# Side-chain swaps in a nanobody against a parvulin-like PPIase

The target is a parvulin-like PPIase: MTKQISASHILISTENLPPDEAQRKIKKLKQRISQGETFAQVAREASSCPSSARGGSLGTFAKGQMVPEFEEVAFALEPGEISEPVKTEFGYHLILRQT

The starting nanobody, numbered sequentially along its chain: EVQLVESGGGLVQAGDSLRLSCTASGRTLFNYDVAWFRQAPGKEREFVSVIEPFDGTTDYADSVRGRFSISADSAKNTVYLQMNSLKPEDTAVYYCAVRHFFRSSSSTRPSDYDHWGQGTQVTVSS

Every structure and effect on binding described here comes from computation rather than experiment.

## F102Y+S105G

Q: What comes of adding a hydroxyl to binder Phe102 and removing Ser105's side chain, both in CDR3?

A: The mutant ranks lower, so the parent sequence, the best design so far, stays. Phe102 packs against target His9, Phe70, Phe90 and His93, while Ser105 grazes target Pro50. Burying a hydroxyl may be costly, but the mutant cannot be placed reliably enough to tell.

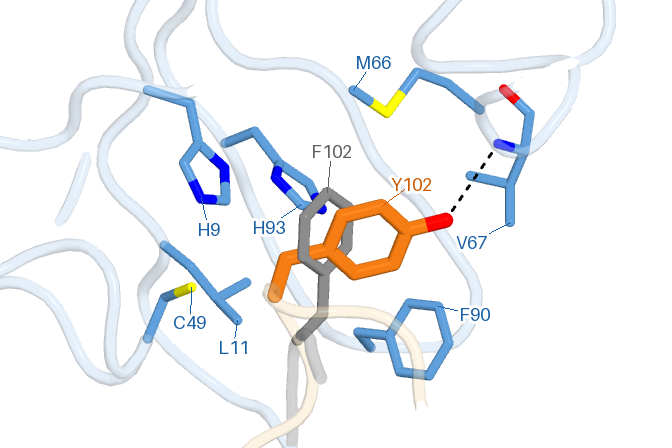
F102Y, with the old side chain gray, the new one orange, and target residues including His9, Phe90 and His93 blue. In every panel, a dashed line is a polar contact in that particular model; some don't hold up in repeat predictions, and the text doesn't count them.

## F102V

Q: Can valine stand in for binder Phe102?

A: The swap is predicted to be deleterious. No dependable pose emerges, but valine is presumably too short to reach the target rings that surround phenylalanine.

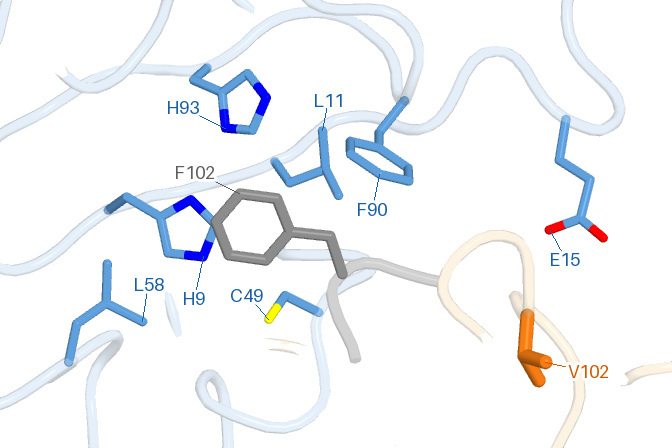
F102V, overlaid on the earlier pose, near target His9, Phe90 and His93.

## F54Y+R103A

Q: How does the binder fare with tyrosine at CDR2 position 54 and alanine at CDR3 position 103?

A: It is a poorer predicted binder. In the parent sequence, Phe54 brushes target Arg54 and Leu58, and Arg103 rests on target Phe90. Alanine could forfeit that packing, though the mutant's placement is uncertain and either swap may be responsible.

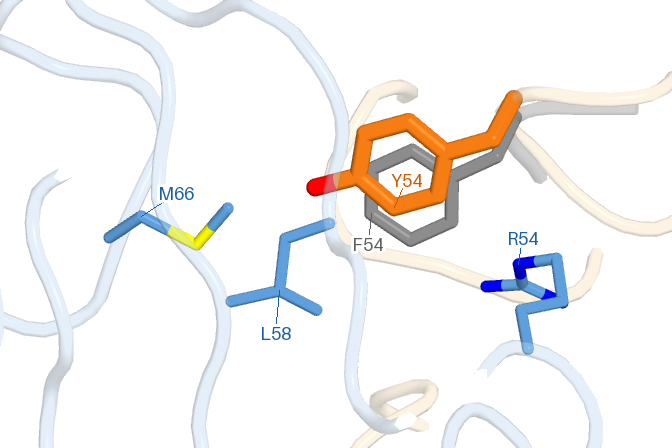
F54Y beside target Arg54, Leu58 and Met66.

## F30T+R103W

Q: What if the binder loses a ring in CDR1 and gains one in CDR3?

A: The pair is predicted to be damaging. Threonine removes the ring lying against target Phe61 and Gln65, while tryptophan replaces the flexible arginine beside target Phe90. Without a trustworthy pose, the new contacts are unknown.

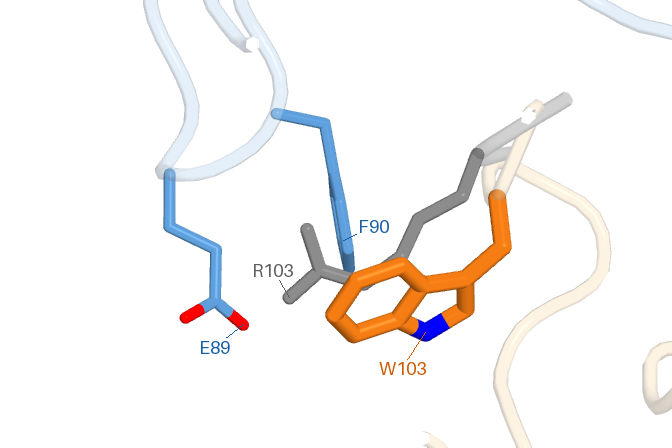
R103W beside target Glu89 and Phe90.

## F101V

Q: What happens when Phe101 in the binder's CDR3 shrinks to valine?

A: The swap is predicted to be neutral and is not kept. Packing against target Cys49 and Leu58 gives way to light contact with Cys49 and Pro50. Binder Ser104 settles against target Ser48, perhaps compensating.

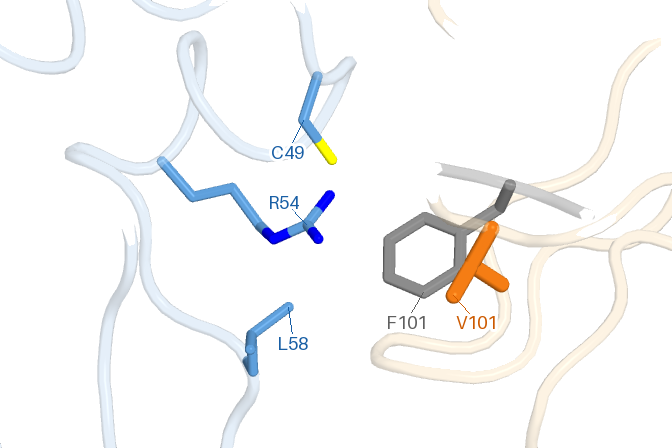
F101V near target Cys49, Arg54 and Leu58.

## N31I+D33Y

Q: How do two more hydrophobic side chains in CDR1 affect the binder?

A: The modelled interface improves, and this mutant becomes the parent sequence. Asn31 had hydrogen-bonded to target Gln65's backbone and packed against Met66; Ile31 only skims Gln65. Tyr33 brushes target Pro50, whereas Asp33 had no steady partner.

The benefit may be indirect. Binder Arg27 gains a hydrogen bond to target Gly64's backbone, binder Phe54 packs against target Arg54, and binder Arg99 forms a salt bridge with target Glu15, although binder Phe30 leaves target Gln65.

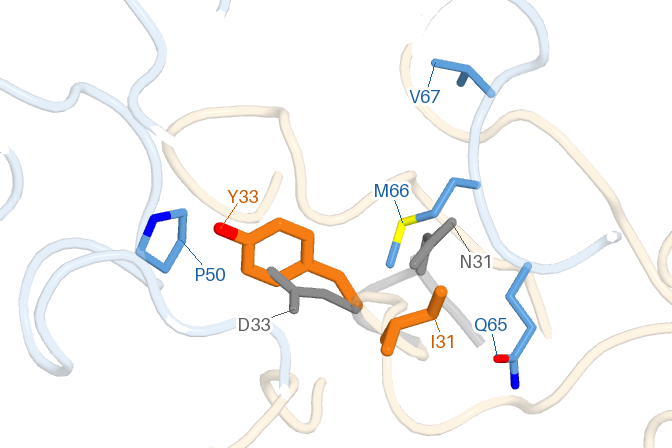
N31I+D33Y near target Pro50, Gln65 and Met66.

## T28S+H100L

Q: What follows from serine at binder position 28 in CDR1 and leucine at 100 in CDR3?

A: The mutant ranks lower. Thr28 had leaned on target Gln65, and His100 on target Val67 and Phe90. Leucine may imitate the flat histidine ring poorly, but the pose is unresolved and neither swap is isolated.

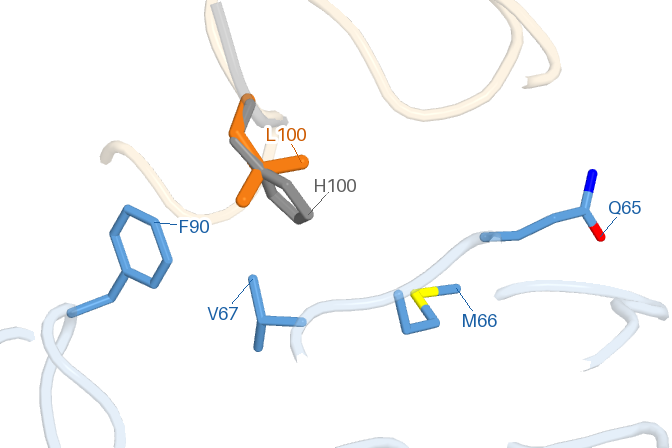
H100L near target Val67 and Phe90.

## F101W

Q: Does a larger ring suit binder position 101?

A: Tryptophan is predicted to be deleterious. Phe101 fits against target Cys49, Leu58 and Met66. The bulkier indole may crowd this patch, though no reliable structure confirms it.

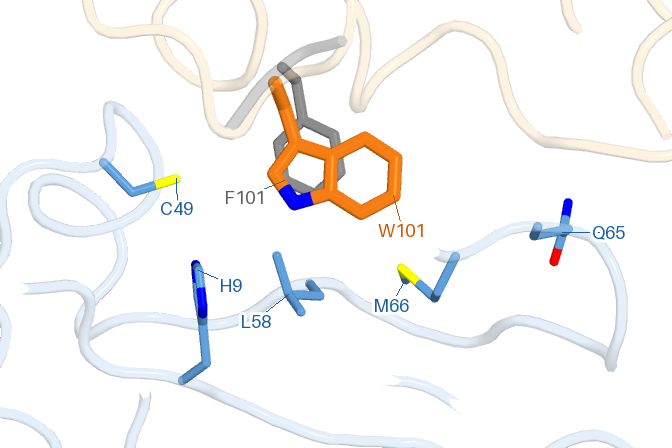
F101W among target Cys49, Leu58 and Met66.

## F54Q+F102Y

Q: What is the effect of making binder positions 54 and 102 more polar?

A: The result is a poorer predicted binder. Phe54 had rested on target Arg54, and Phe102 among target His9, Val67, Phe70, Phe90 and His93. The new geometry is unclear, but both mutants carrying Tyr102 fall behind, hinting that its hydroxyl fits badly.

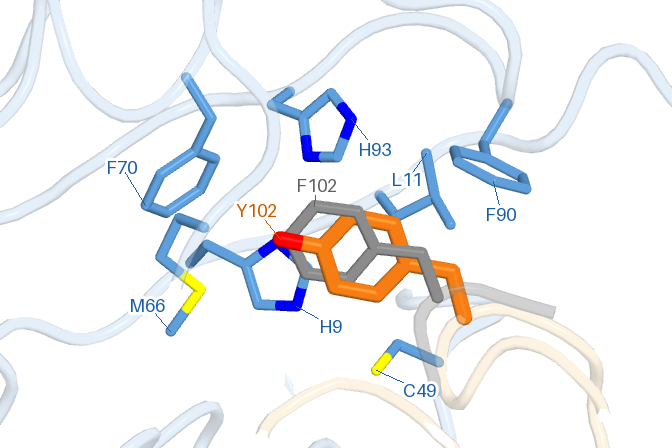
F102Y among target His9, Phe70, Phe90 and His93.

## F102L+R103E

Q: How does the binder respond to leucine at 102 with a charge reversal next door?

A: It ranks far lower. The ring at 102 disappears, as does Arg103, which forms a salt bridge with target Glu89 and lies against Phe90. Glutamate might repel Glu89, although the mutant has no convincing placement.

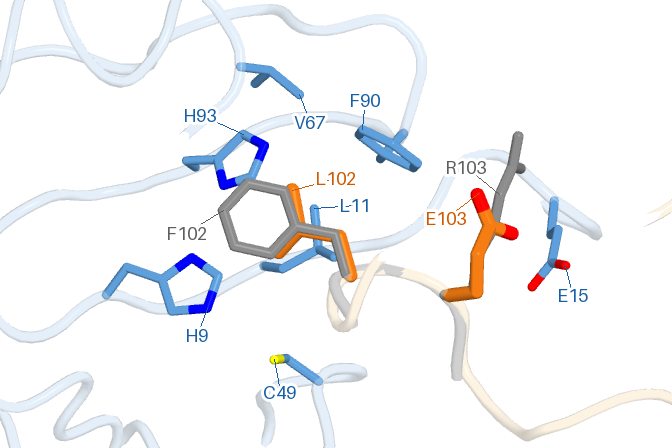
F102L+R103E, overlaid on the earlier pose, near target His9, Phe90 and His93.

## F54I

Q: What does a branched aliphatic side chain do at binder position 54?

A: It is predicted to be advantageous and joins the parent sequence. Ile54 packs against target Leu58 instead of Arg54, a natural hydrophobic pairing. Binder Phe30 also gains packing with target Phe61, Gln65 and Met66. Together these apparently outweigh losing the binder's Arg27 hydrogen bond, its Arg99 salt bridge and Phe101's contact with target Met66.

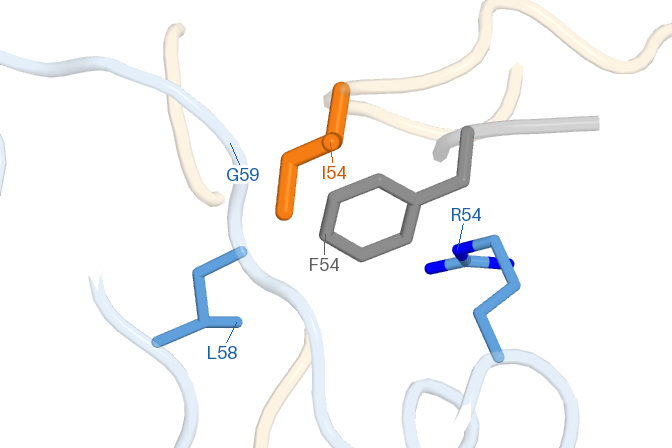
F54I beside target Arg54, Leu58 and Gly59.

## D55E+F101R

Q: What if the binder carries a longer acid at CDR2 position 55 and arginine at 101?

A: The modelled interface deteriorates sharply. Asp55's salt bridge with target Arg54 becomes simple packing. Phe101 had covered target Cys49, Pro50, Ser51 and Leu58, a largely nonpolar patch that charged Arg101 only grazes. Binder Ile54 also loses Leu58. New contacts from binder Thr28 to target Gln65 and binder Ser104 to target Glu15 evidently fail to compensate.

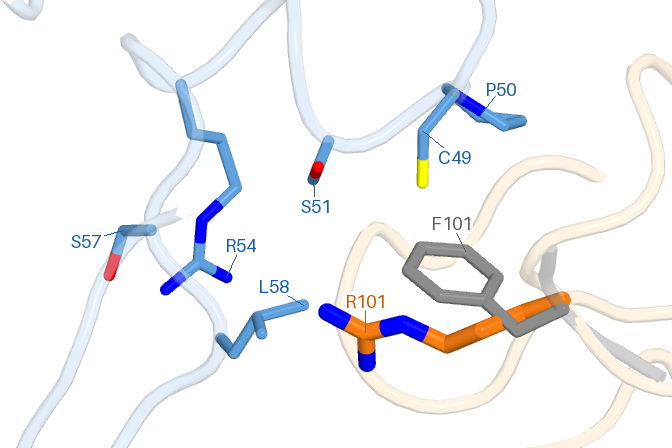
F101R near target Cys49, Pro50, Ser51 and Leu58.

## F101S

Q: Is a small polar residue suitable at binder position 101?

A: The mutant ranks lower. Serine just reaches target Cys49 and Pro50 and gives up Ser51 and Leu58. Lost hydrophobic packing probably outweighs binder Thr28's new packing against target Gln65.

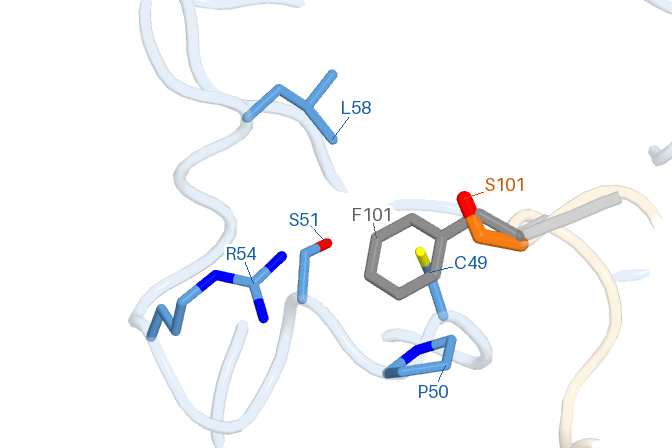
F101S near target Cys49, Pro50 and Leu58.

## I54Y+H100V

Q: How does the binder fare with a ring added at 54 and one removed at 100?

A: The pair is predicted to be severely damaging. It alters both Ile54, which meets target Leu58, and His100, which meets target Val67 and Phe90. With no credible pose, the contacts cannot explain which matters more.

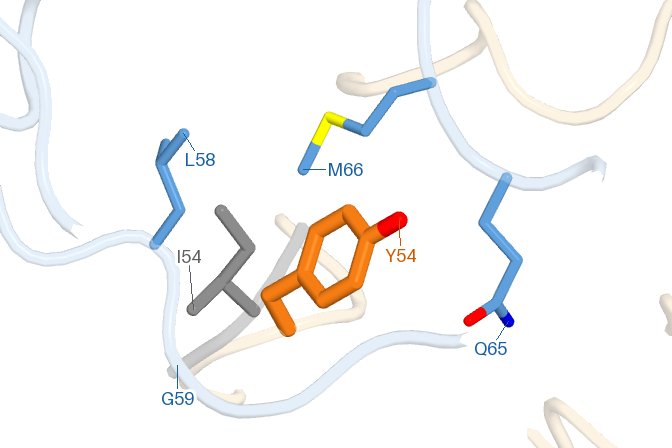
I54Y, overlaid on the earlier pose, near target Leu58, Gly59 and Met66.

## F102G+S104A

Q: What comes of trimming two side chains in the binder's CDR3?

A: This is a much poorer predicted binder. Phe102 spans target His9, Cys49, Leu58, Val67, Phe70, Phe90 and His93, whereas Ser104 merely skims target Ser48 and Pro50. An emptied pocket is a plausible cause, but the swaps are untested separately and the pose is uncertain.

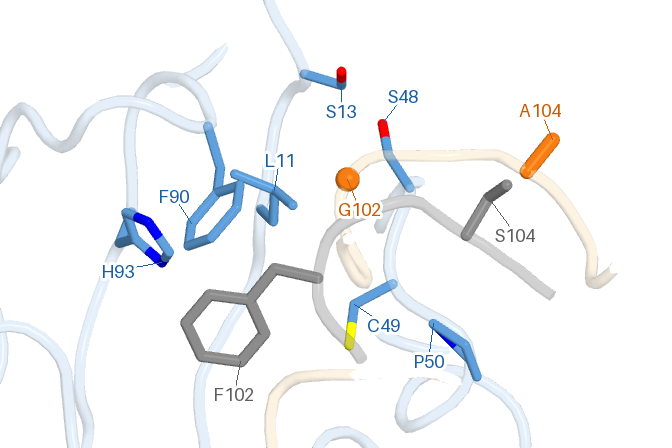
F102G+S104A near target Ser48, Pro50, Phe90 and His93.

## Y33F+R103G

Q: What happens when binder Tyr33 loses its hydroxyl and Arg103 its side chain?

A: The mutant ranks far lower. Phe33 sits more firmly on target Pro50, and binder Thr28 packs against target Gln65. However, Gly103 trades the salt bridge to target Glu89 and packing on Phe90 for glancing contacts. Binder Phe101 loses target Ser51 and binder Phe102 loses target Phe70, suggesting a loosened CDR3.

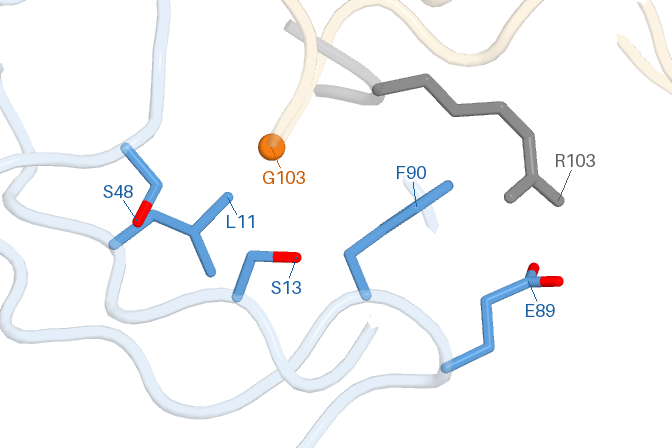
R103G near target Glu89 and Phe90.

## T28S+F30Y

Q: What does the binder's CDR1 make of one methyl fewer and one hydroxyl more?

A: The pair is predicted to be beneficial and enters the parent sequence. Tyr30 keeps phenylalanine's packing against target Phe61, Gln65 and Met66 and adds hydrogen bonds to the backbone of target Leu58 and Thr60. Ser28 packs against Gln65, which Thr28 only brushed. The hydroxyl plausibly anchors CDR1 to the target strand, though either swap may contribute.

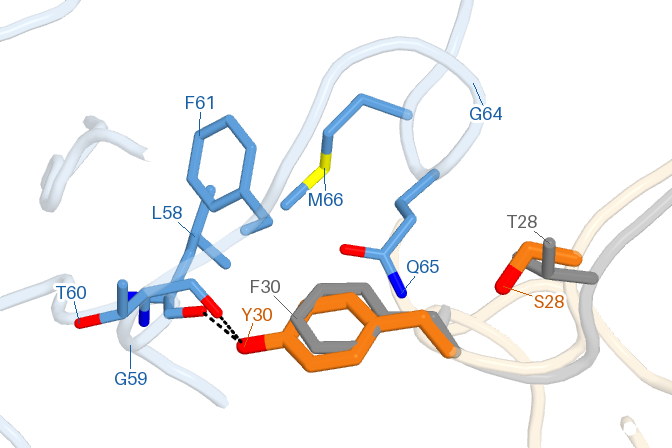
T28S+F30Y near target Leu58, Thr60, Phe61 and Gln65.

## F101S

Q: How does serine at binder position 101 behave in the present parent sequence?

A: The modelled interface deteriorates greatly. Packing across target Cys49, Pro50, Ser51 and Leu58 again dwindles to light contact with the first two. Binder Asp55 gains packing with target Arg54, but binder Phe102 loses target Phe70, which may explain the larger penalty.

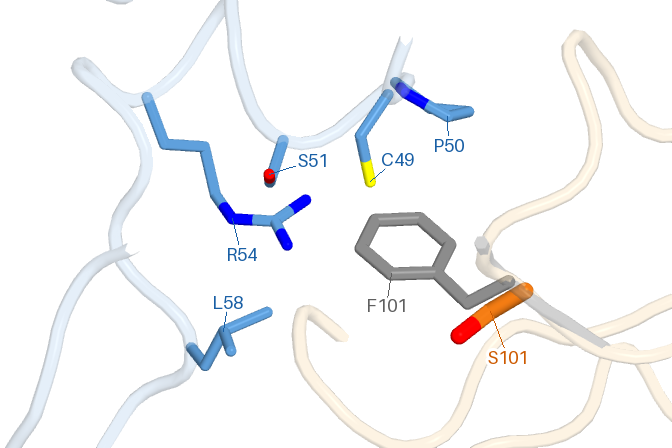
F101S beside target Cys49, Pro50, Ser51 and Leu58.

## What this target wants from a binder

The best design carries T28S+F30Y+N31I+D33Y+F54I, ranks far higher than the start and has a confidently predicted interface: EVQLVESGGGLVQAGDSLRLSCTASGRSLYIYYVAWFRQAPGKEREFVSVIEPIDGTTDYADSVRGRFSISADSAKNTVYLQMNSLKPEDTAVYYCAVRHFFRSSSSTRPSDYDHWGQGTQVTVSS

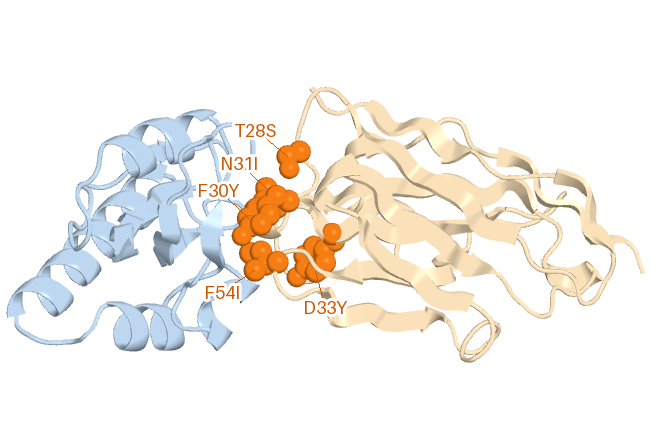
The final complex, with the target pale blue, the binder pale orange and the changed side chains as orange spheres.

The predictions favor keeping the binder's CDR3 core: Phe102 in the pocket lined by target His9, Phe70, Phe90 and His93, and Phe101 across target Cys49, Pro50, Ser51 and Leu58. Valine at 101 is predicted to be tolerated in the starting design. Binder His100 and Arg103, both against target Phe90, also seem worth keeping, although they change only in paired swaps.

Around this core, the models favor binder Tyr30, which combines ring packing with backbone hydrogen bonds, and aliphatic Ile54 against target Leu58. Binder Ser28 and Ile31 meet target Gln65 and Met66 respectively, and binder Asp55 forms a salt bridge with target Arg54.

The predictions disfavor polar, charged or oversized residues at binder position 101, and every tested mutant that replaces His100, Phe102 or Arg103.